A binder at this site has to cover greasy side chains while accommodating the charged and polar ones beside them. The target, an EthD family reductase from Nitriliruptoria, presents a surface of helix and strand where leucine, methionine, alanine and glycine mix with arginine, lysine and glutamine. The smallest of these offer little to grip, and the longest end in flexible groups that need either water or a hydrogen-bonding partner.

Target sequence: MKGRAEPPKNGASVAKLVVLYTKPEDIEGFDEYYRQTHMPLARRIAGARWSLTRITGTPRGGEAPYFLMAQASFDSDEVMQSALMSPEMRETGKDAAQMVQRFGNQATMLLGSDLQ

Starting nanobody: QVQLQESGGGTVQPGGSLKLSCSAAPELTAFIFGMGWFRQAPGQEREFVAGIRAFDGSTYYADSVKGRFTISRDNAMNAVYLQMNSVKAEDTAVYYCAASPLYGIVISEEDYDYWGQGTQVTVSS

Co-folded model of the target and the binder:
Amino acid sequence: MKGRAEPPKNGASVAKLVVLYTKPEDIEGFDEYYRQTHMPLARRIAGARWSLTRITGTPRGGEAPYFLMAQASFDSDEVMQSALMSPEMRETGKDAAQMVQRFGNQATMLLGSDLQ
Amino acid sequence: QVQLQESGGGTVQPGGSLKLSCSAAPELTAFIFGMGWFRQAPGQEREFVAGIRAFDGSTYYADSVKGRFTISRDNAMNAVYLQMNSVKAEDTAVYYCAASPLYGIVISEEDYDYWGQGTQVTVSS
């Protein structure tokens, strides 16, 4: 072992940007657009570490209220606030709005921080 | 591609009051972090009037309307309002609602990506 693991991030919580999308009628078209057009824009956002989750259902059964969760993690709230003010976020947000209009679904954008 | 709908325009006497409203389609509100009002009088350039930032509700105003106009919003940022008090002849203009995906302070026309069609306010003596 080459010494101690990197010290934990004390006093700073990872900040989260979460986007929840409802199910589009054209799933294949939405998935292709999201992968080929939307995510390349989103990956330009400095400091964002993206995780994408297909929502597959609920434990009780029935249709889930969401279809896709896109989650960006940032090292701190300050980093996330800077990213939210960036031209890359502006461009990504514009694309998201026209994407959901085109595919007839909806998005909910949430801000959060990890609990310690 | 996104719809903003203004309402509330009309004729008002000098010194009177008028309230403008603007609503955004629900699909848009997830991606809008600021909304504001611009105005354009005949023969003039379109100018910033007032803006509000969704995150913390911070407001900012053009010097010409400070103390007379108040911008406000609902909690979900589905709608913004412009309360116009102590109106003057110089306030006669077409008023445009505008929305921005930028998270910061936005007072320049170029920082707004979505625009309503405008509503006429006429201050008649």

Residues are numbered sequentially along each chain, not by an antibody scheme. All structures and binding changes here came from computational prediction, and none was measured.

In the starting model, the binder's CDR1 loop laid Phe31 across target Gly93, Ala96, Ala97, Ala107 and Met109. Its CDR3 loop set Tyr103 against target Gln81, Leu84 and Met85, and brought acidic residues up to target Arg90 and Lys94. Each candidate added a mutation to the incumbent, the best design up to that point.

## Candidate 1: Y114E

Predicted binding after Y114E was far worse than that of the starting design. The binder's Tyr114, in CDR3, had only grazed target Lys94 and Ala97. Glutamate might have seemed a natural partner for the lysine, but the mutant could not be placed reliably on the target, leaving no contacts to explain the loss. The tyrosine stayed.

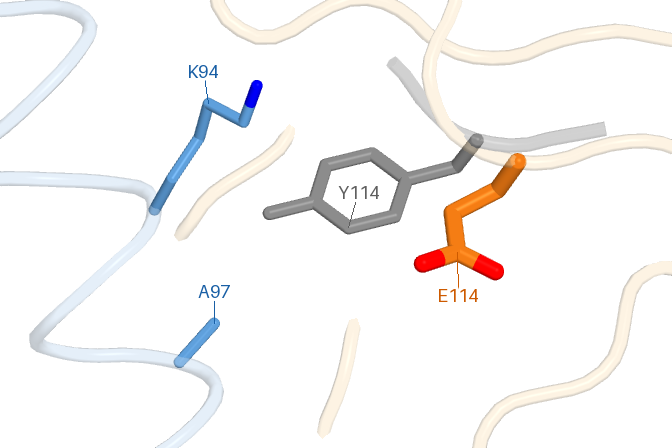
Y114E beside target Lys94 and Ala97, with the old side chain in gray, the new one in orange and target residues in blue. The close-ups each come from a single predicted structure, whose polar contacts are dashed; the text follows the consensus of the predictions, so the two can differ.

## Candidate 2: Y103T

With Y103T, the binder was predicted to hold the target less firmly. Its CDR3 tyrosine had hydrogen-bonded to target Gln81 and rested against that residue, Leu84 and Met85. The threonine version gave no trustworthy binding arrangement. Threonine has a hydroxyl too, but probably lacked the reach to replace the ring, and the starting design remained the incumbent.

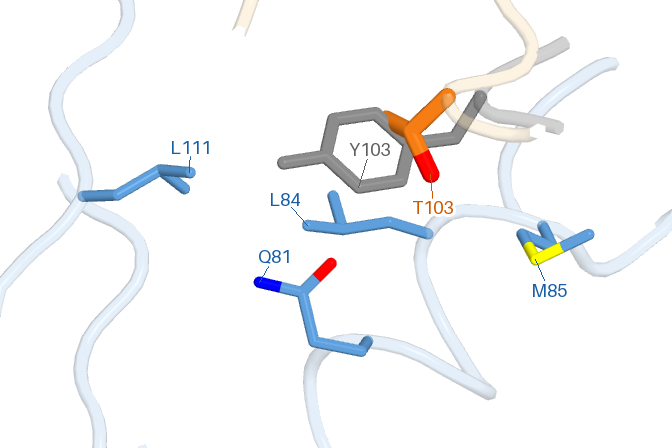
Y103T with target Gln81, Leu84, Met85 and Leu111.

## Candidate 3: P101F

With P101F, the binder's modelled hold on the target tightened. Proline at this CDR3 position had touched target Arg90 and Lys94, and phenylalanine kept both while extending to Gly93 and Ala97. Glycine and alanine leave a low patch on a helix, which a flat ring could plausibly cover better than compact proline. This candidate became the incumbent.

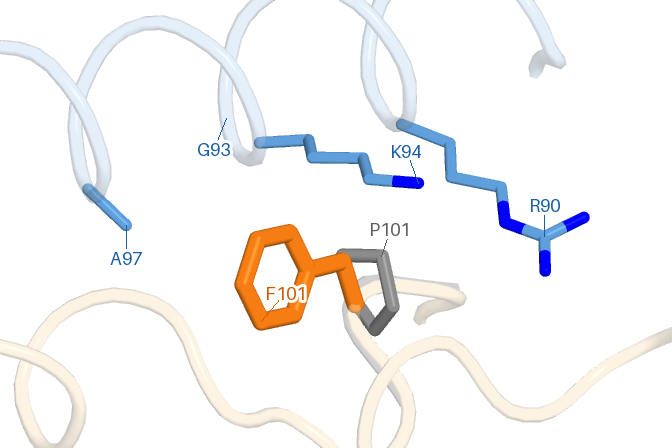
P101F with target Arg90, Gly93, Lys94 and Ala97.

## Candidate 4: A30G

A30G left the incumbent as the better predicted binder. Alanine and glycine at this CDR1 position both just brushed target Ala107 and Met109, so the contacts did not account for the difference. Glycine may have made the loop too flexible next to the binder's Phe31. Alanine was retained.

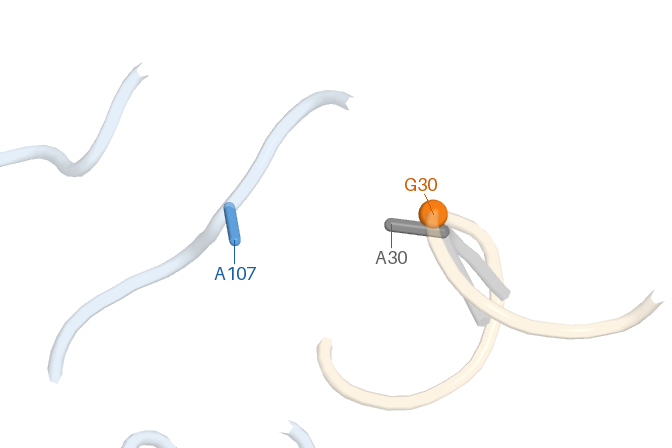
A30G beside target Ala107.

## Candidate 5: Y103T

Predicted binding after Y103T, now made alongside P101F, was far worse than the incumbent's. The binder's Tyr103 had leaned on target Leu84 and Met85, whereas threonine reached only Leu84. Elsewhere, binder Phe101 lost target Ala97, while binder Ala30 and Phe55 picked up target Ala107 and Leu111, respectively. Those gains apparently could not make up for the missing ring, and the mutation was dropped.

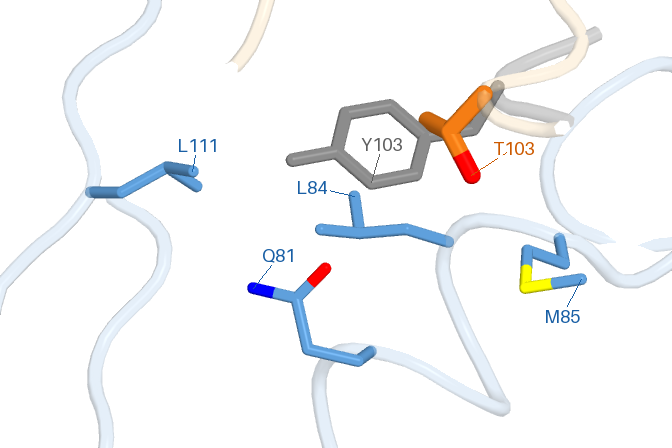
Y103T in the Phe101 binder, with target Gln81, Leu84, Met85 and Leu111.

## Candidate 6: D111Q

With D111Q, the binder was expected to hold the target about as firmly as before. Its Asp111, in CDR3, had formed a salt bridge with target Arg90 in the starting model, but in the incumbent the link was a backbone hydrogen bond. Glutamine preserved that bond, suggesting that the negative charge was dispensable here. With no clear gain, the incumbent stood.

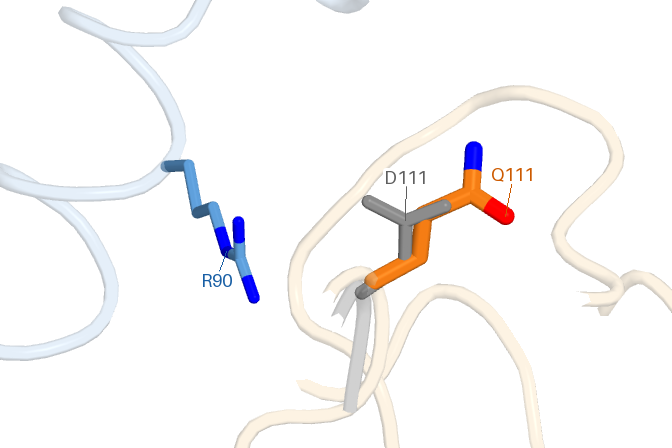
D111Q beside target Arg90.

## Candidate 7: Y103V

With Y103V, the computed hold loosened sharply. Valine still touched target Leu84 and Met85, as the binder's tyrosine had, so the contact partners alone gave no explanation. Taken with the threonine results, this suggested that a short, branched side chain, polar or not, could not supply the broad surface of an aromatic ring. Tyrosine was kept.

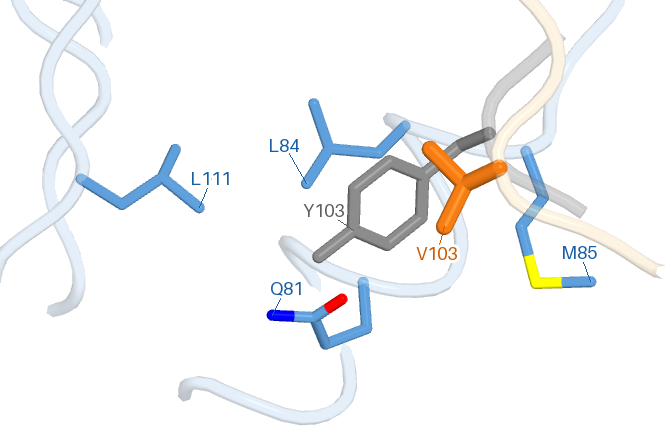
Y103V with target Gln81, Leu84, Met85 and Leu111.

## Candidate 8: F31S

Against F31S, the incumbent remained the better binder in the prediction. The CDR1 phenylalanine had spanned target Gly93, Ala96 and Ala97 on the helix and Ala107 and Met109 on the strand. Small, polar serine found no lasting contact, and the binder shifted.

In the new position, binder Gln1 made a backbone hydrogen bond to target Gln101, binder Thr29 met target Gln106, and binder Ile32 replaced Phe33 against target Met109. These seemed a poor exchange for a ring covering a nonpolar patch, and serine was discarded.

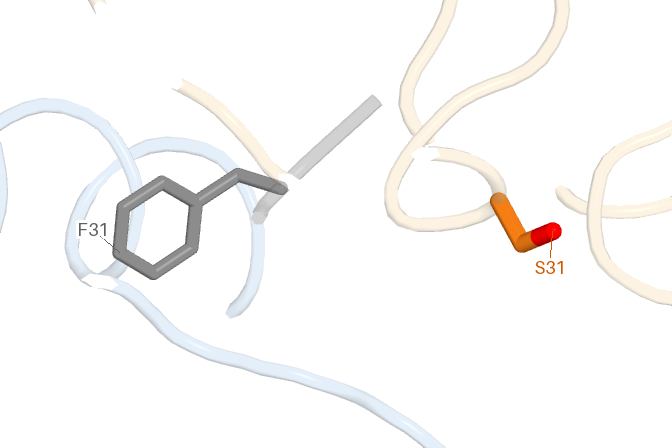
F31S, with the old binder superimposed on the new pose.

## Candidate 9: V106P

Predicted binding after V106P was better than the incumbent's. Neither valine nor proline at this CDR3 position made a persistent contact with the target. The gains appeared elsewhere: the binder's framework residue Gln3 hydrogen-bonded to target Gln101, and binder Leu28 settled against the same glutamine. Proline restricts the backbone, so it may have helped indirectly by shaping the loop. V106P joined P101F in the incumbent.

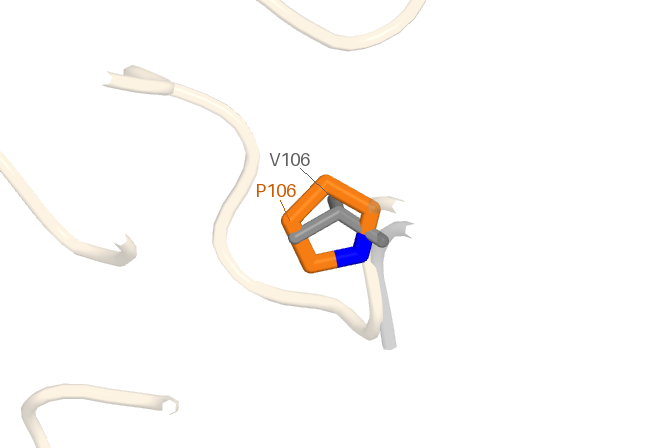
V106P in the binder's CDR3.

## Candidate 10: D111N

With D111N, the binder held the target far less firmly in the model. The backbone hydrogen bond to target Arg90 survived, and binder Phe101 gained contact with that arginine, while binder Leu28 lost target Gln101. Removing the charge was an unconvincing explanation by itself, since neutral glutamine had been tolerated, albeit before V106P. The cause remained unclear, and aspartate stayed.

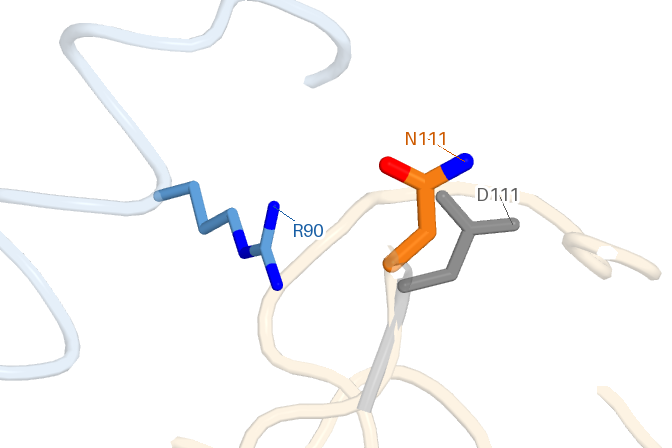
D111N beside target Arg90.

## Candidate 11: F101Y

With F101Y, the predicted hold slackened greatly. In this incumbent, binder Phe101 lay against target Lys94 and Ala97, and tyrosine added Arg90 and Gly93. Binder Phe55 also reached target Leu111, but binder Gln3 and Glu27 lost their hydrogen bonds to target Gln101, and Glu27 no longer rested against it. Accommodating the extra hydroxyl may have pulled the binder away from that glutamine. Phenylalanine was retained.

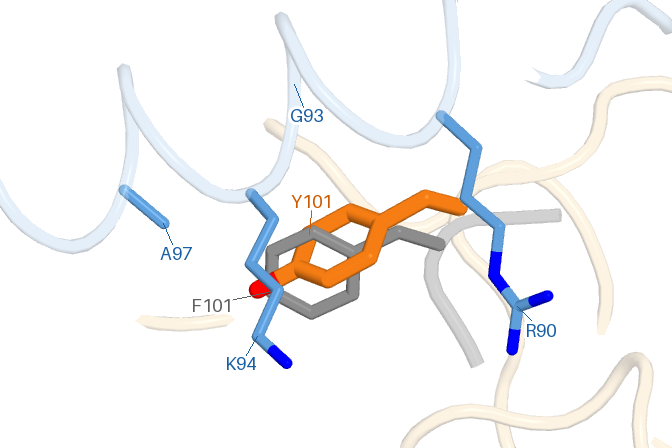
F101Y with target Arg90, Gly93, Lys94 and Ala97.

## Candidate 12: A30I

A30I left the incumbent as by far the better predicted binder. Where the binder's alanine had skimmed target Ala107 and Met109, isoleucine pressed against Ala107 and Thr108. Binder Leu28 and Phe101 also gained target Ala97 and Arg90, respectively. The added contacts did not explain the decline, though a bulky, branched residue may have fitted awkwardly against the strand. The mutation was set aside.

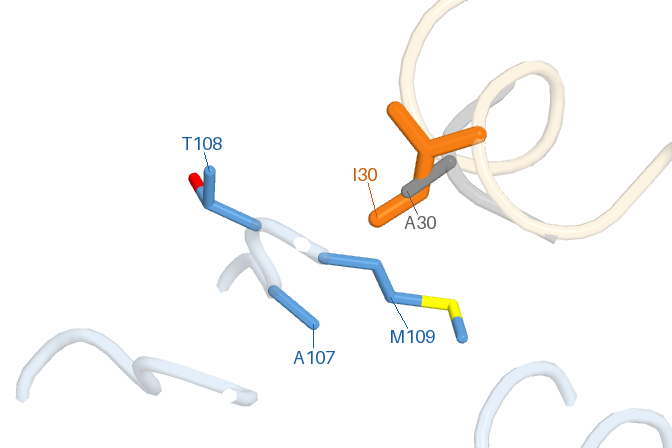
A30I with target Ala107, Thr108 and Met109.

## Candidate 13: L102G

Computed binding after L102G was roughly on par with the incumbent's. The CDR3 leucine had rested on target Arg90, which glycine hardly reached. Losing the whole side chain at so little cost suggested that leucine had contributed little, or that added backbone freedom compensated. The incumbent kept its leucine.

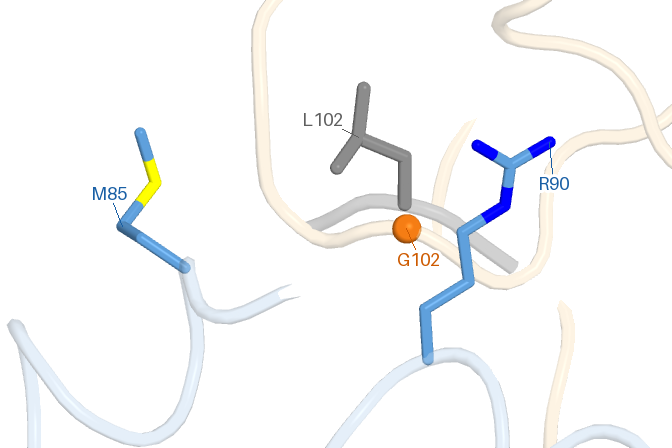
L102G with target Met85 and Arg90.

## Candidate 14: F31Y

With F31Y, the binder was predicted to hold the target much less firmly. Tyrosine retained target Gly93, Ala96, Ala97, Ala107 and Met109 but lost Val100, which phenylalanine had touched in this incumbent. Binder Gln3 and Leu28 let go of target Gln101, while binder Gln1 hydrogen-bonded to it instead. Binder Phe101 and Tyr103 gained target Arg90 and Gln81, respectively.

Burying a hydroxyl costs its interactions with water, and this nonpolar patch probably offered little in return. Phenylalanine stayed.

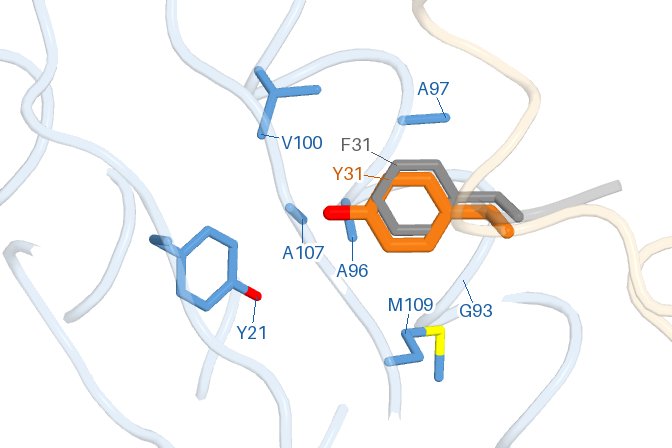
F31Y with target Tyr21, Gly93, Ala96, Ala97, Val100, Ala107 and Met109.

## Candidate 15: L102F

With L102F, the modelled hold tightened. Both leucine and phenylalanine lay against target Arg90, so the improvement involved no new partner. An aromatic face can interact favorably with arginine's flat, positively charged tip. That could explain why phenylalanine helped when leucine and glycine had been about equal. L102F was carried forward with P101F and V106P.

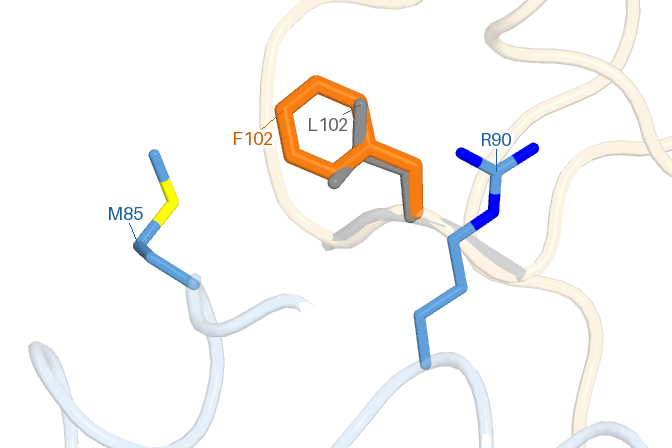
L102F with target Met85 and Arg90.

## Candidate 16: F31T

Against F31T, the incumbent was expected to be much the better binder. The binder's Phe31 had covered target Gly93, Ala96, Ala97, Ala107 and Met109, while threonine touched only Ala97. Binder Leu28 also lost target Gln101, although binder Phe55 gained target Leu111. Like serine, threonine seemed too small and polar to bridge helix and strand, and it was not kept.

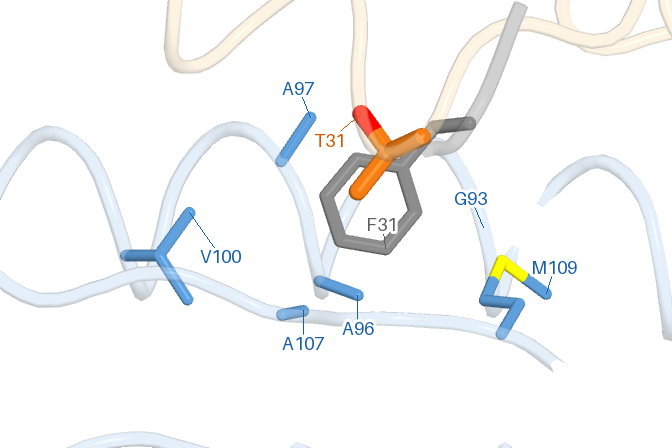
F31T with target Gly93, Ala96, Ala97, Val100, Ala107 and Met109.

## Candidate 17: Y112F

Predicted binding after Y112F was about level with the incumbent's. Either ring at this CDR3 position made only glancing contact with target Arg90, so the hydroxyl appeared to matter little to the interface. The incumbent was unchanged.

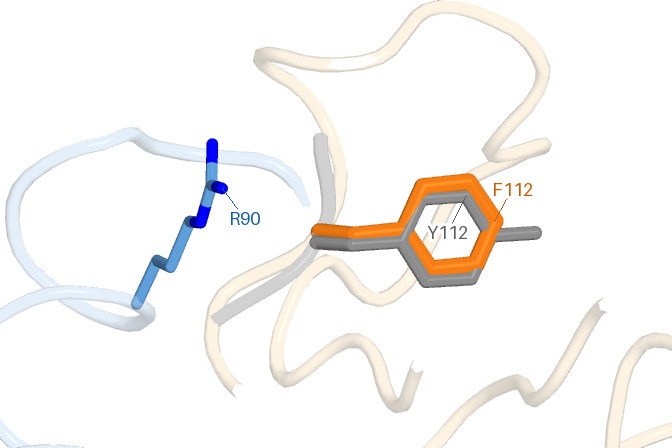
Y112F beside target Arg90.

## Candidate 18: F101P

With F101P, which restored the original residue, the binder held the target far less firmly in the prediction. Phenylalanine had covered target Gly93, Lys94 and Ala97, whereas proline retreated to Arg90 and Lys94. This supported the idea that covering the helix's small residues mattered even with V106P and L102F in place. The reversal was rejected.

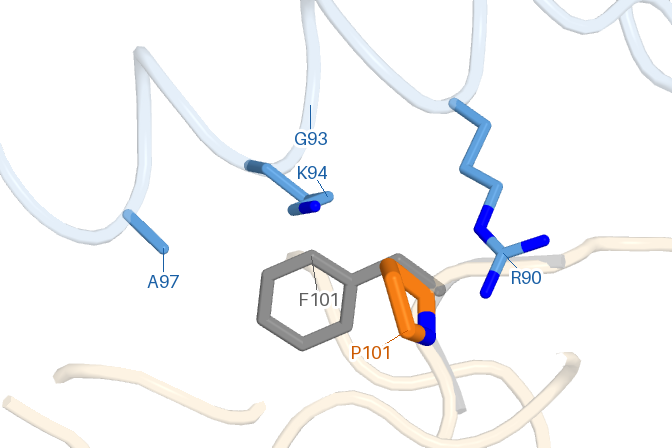
F101P with target Arg90, Gly93, Lys94 and Ala97.

## The resulting design

The best design combined P101F, V106P and L102F, all in CDR3, and was predicted to bind far better than the starting nanobody, with a confidently modelled interface.

Final sequence: QVQLQESGGGTVQPGGSLKLSCSAAPELTAFIFGMGWFRQAPGQEREFVAGIRAFDGSTYYADSVKGRFTISRDNAMNAVYLQMNSVKAEDTAVYYCAASFFYGIPISEEDYDYWGQGTQVTVSS

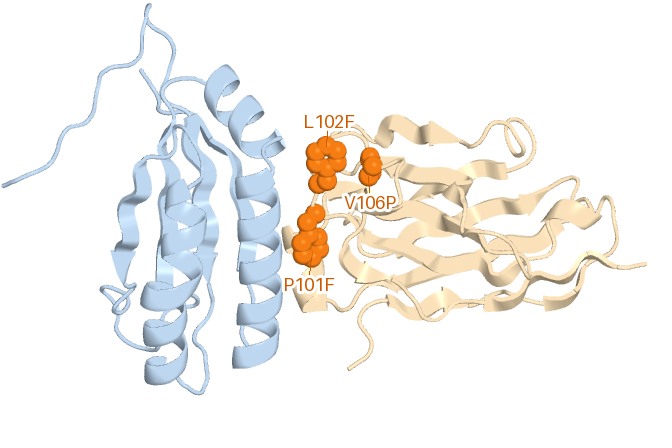
The final complex, with the target in pale blue, the binder in pale orange and the side chains changed from the start as orange spheres.

## What this target wants

The predictions favored aromatic rings on the binder: Phe31 across the nonpolar patch between helix and strand, Phe101 over target Gly93, Lys94 and Ala97, Phe102 against target Arg90, and Tyr103 on target Leu84 and Met85. They also favored proline at binder position 106, perhaps for loop shape, and alanine over glycine or isoleucine at position 30.

Polar contacts accompanied the rings. Binder Gln3 and Glu27 hydrogen-bonded to target Gln101, with binder Leu28 alongside. Target Arg90 made backbone hydrogen bonds with binder Glu110 and Asp111 and a salt bridge with binder Asp113. Of these binder residues only Asp111 was varied, and glutamine was tolerated where asparagine, in a later incumbent, was not.

For predicted binding, the other changes to avoid were short side chains at binder positions 31, 101 and 103, glutamate in place of Tyr114, and an added hydroxyl on Phe31 or Phe101. Over the target's glycine and alanines, the predictions favored plain phenylalanine above every alternative tried.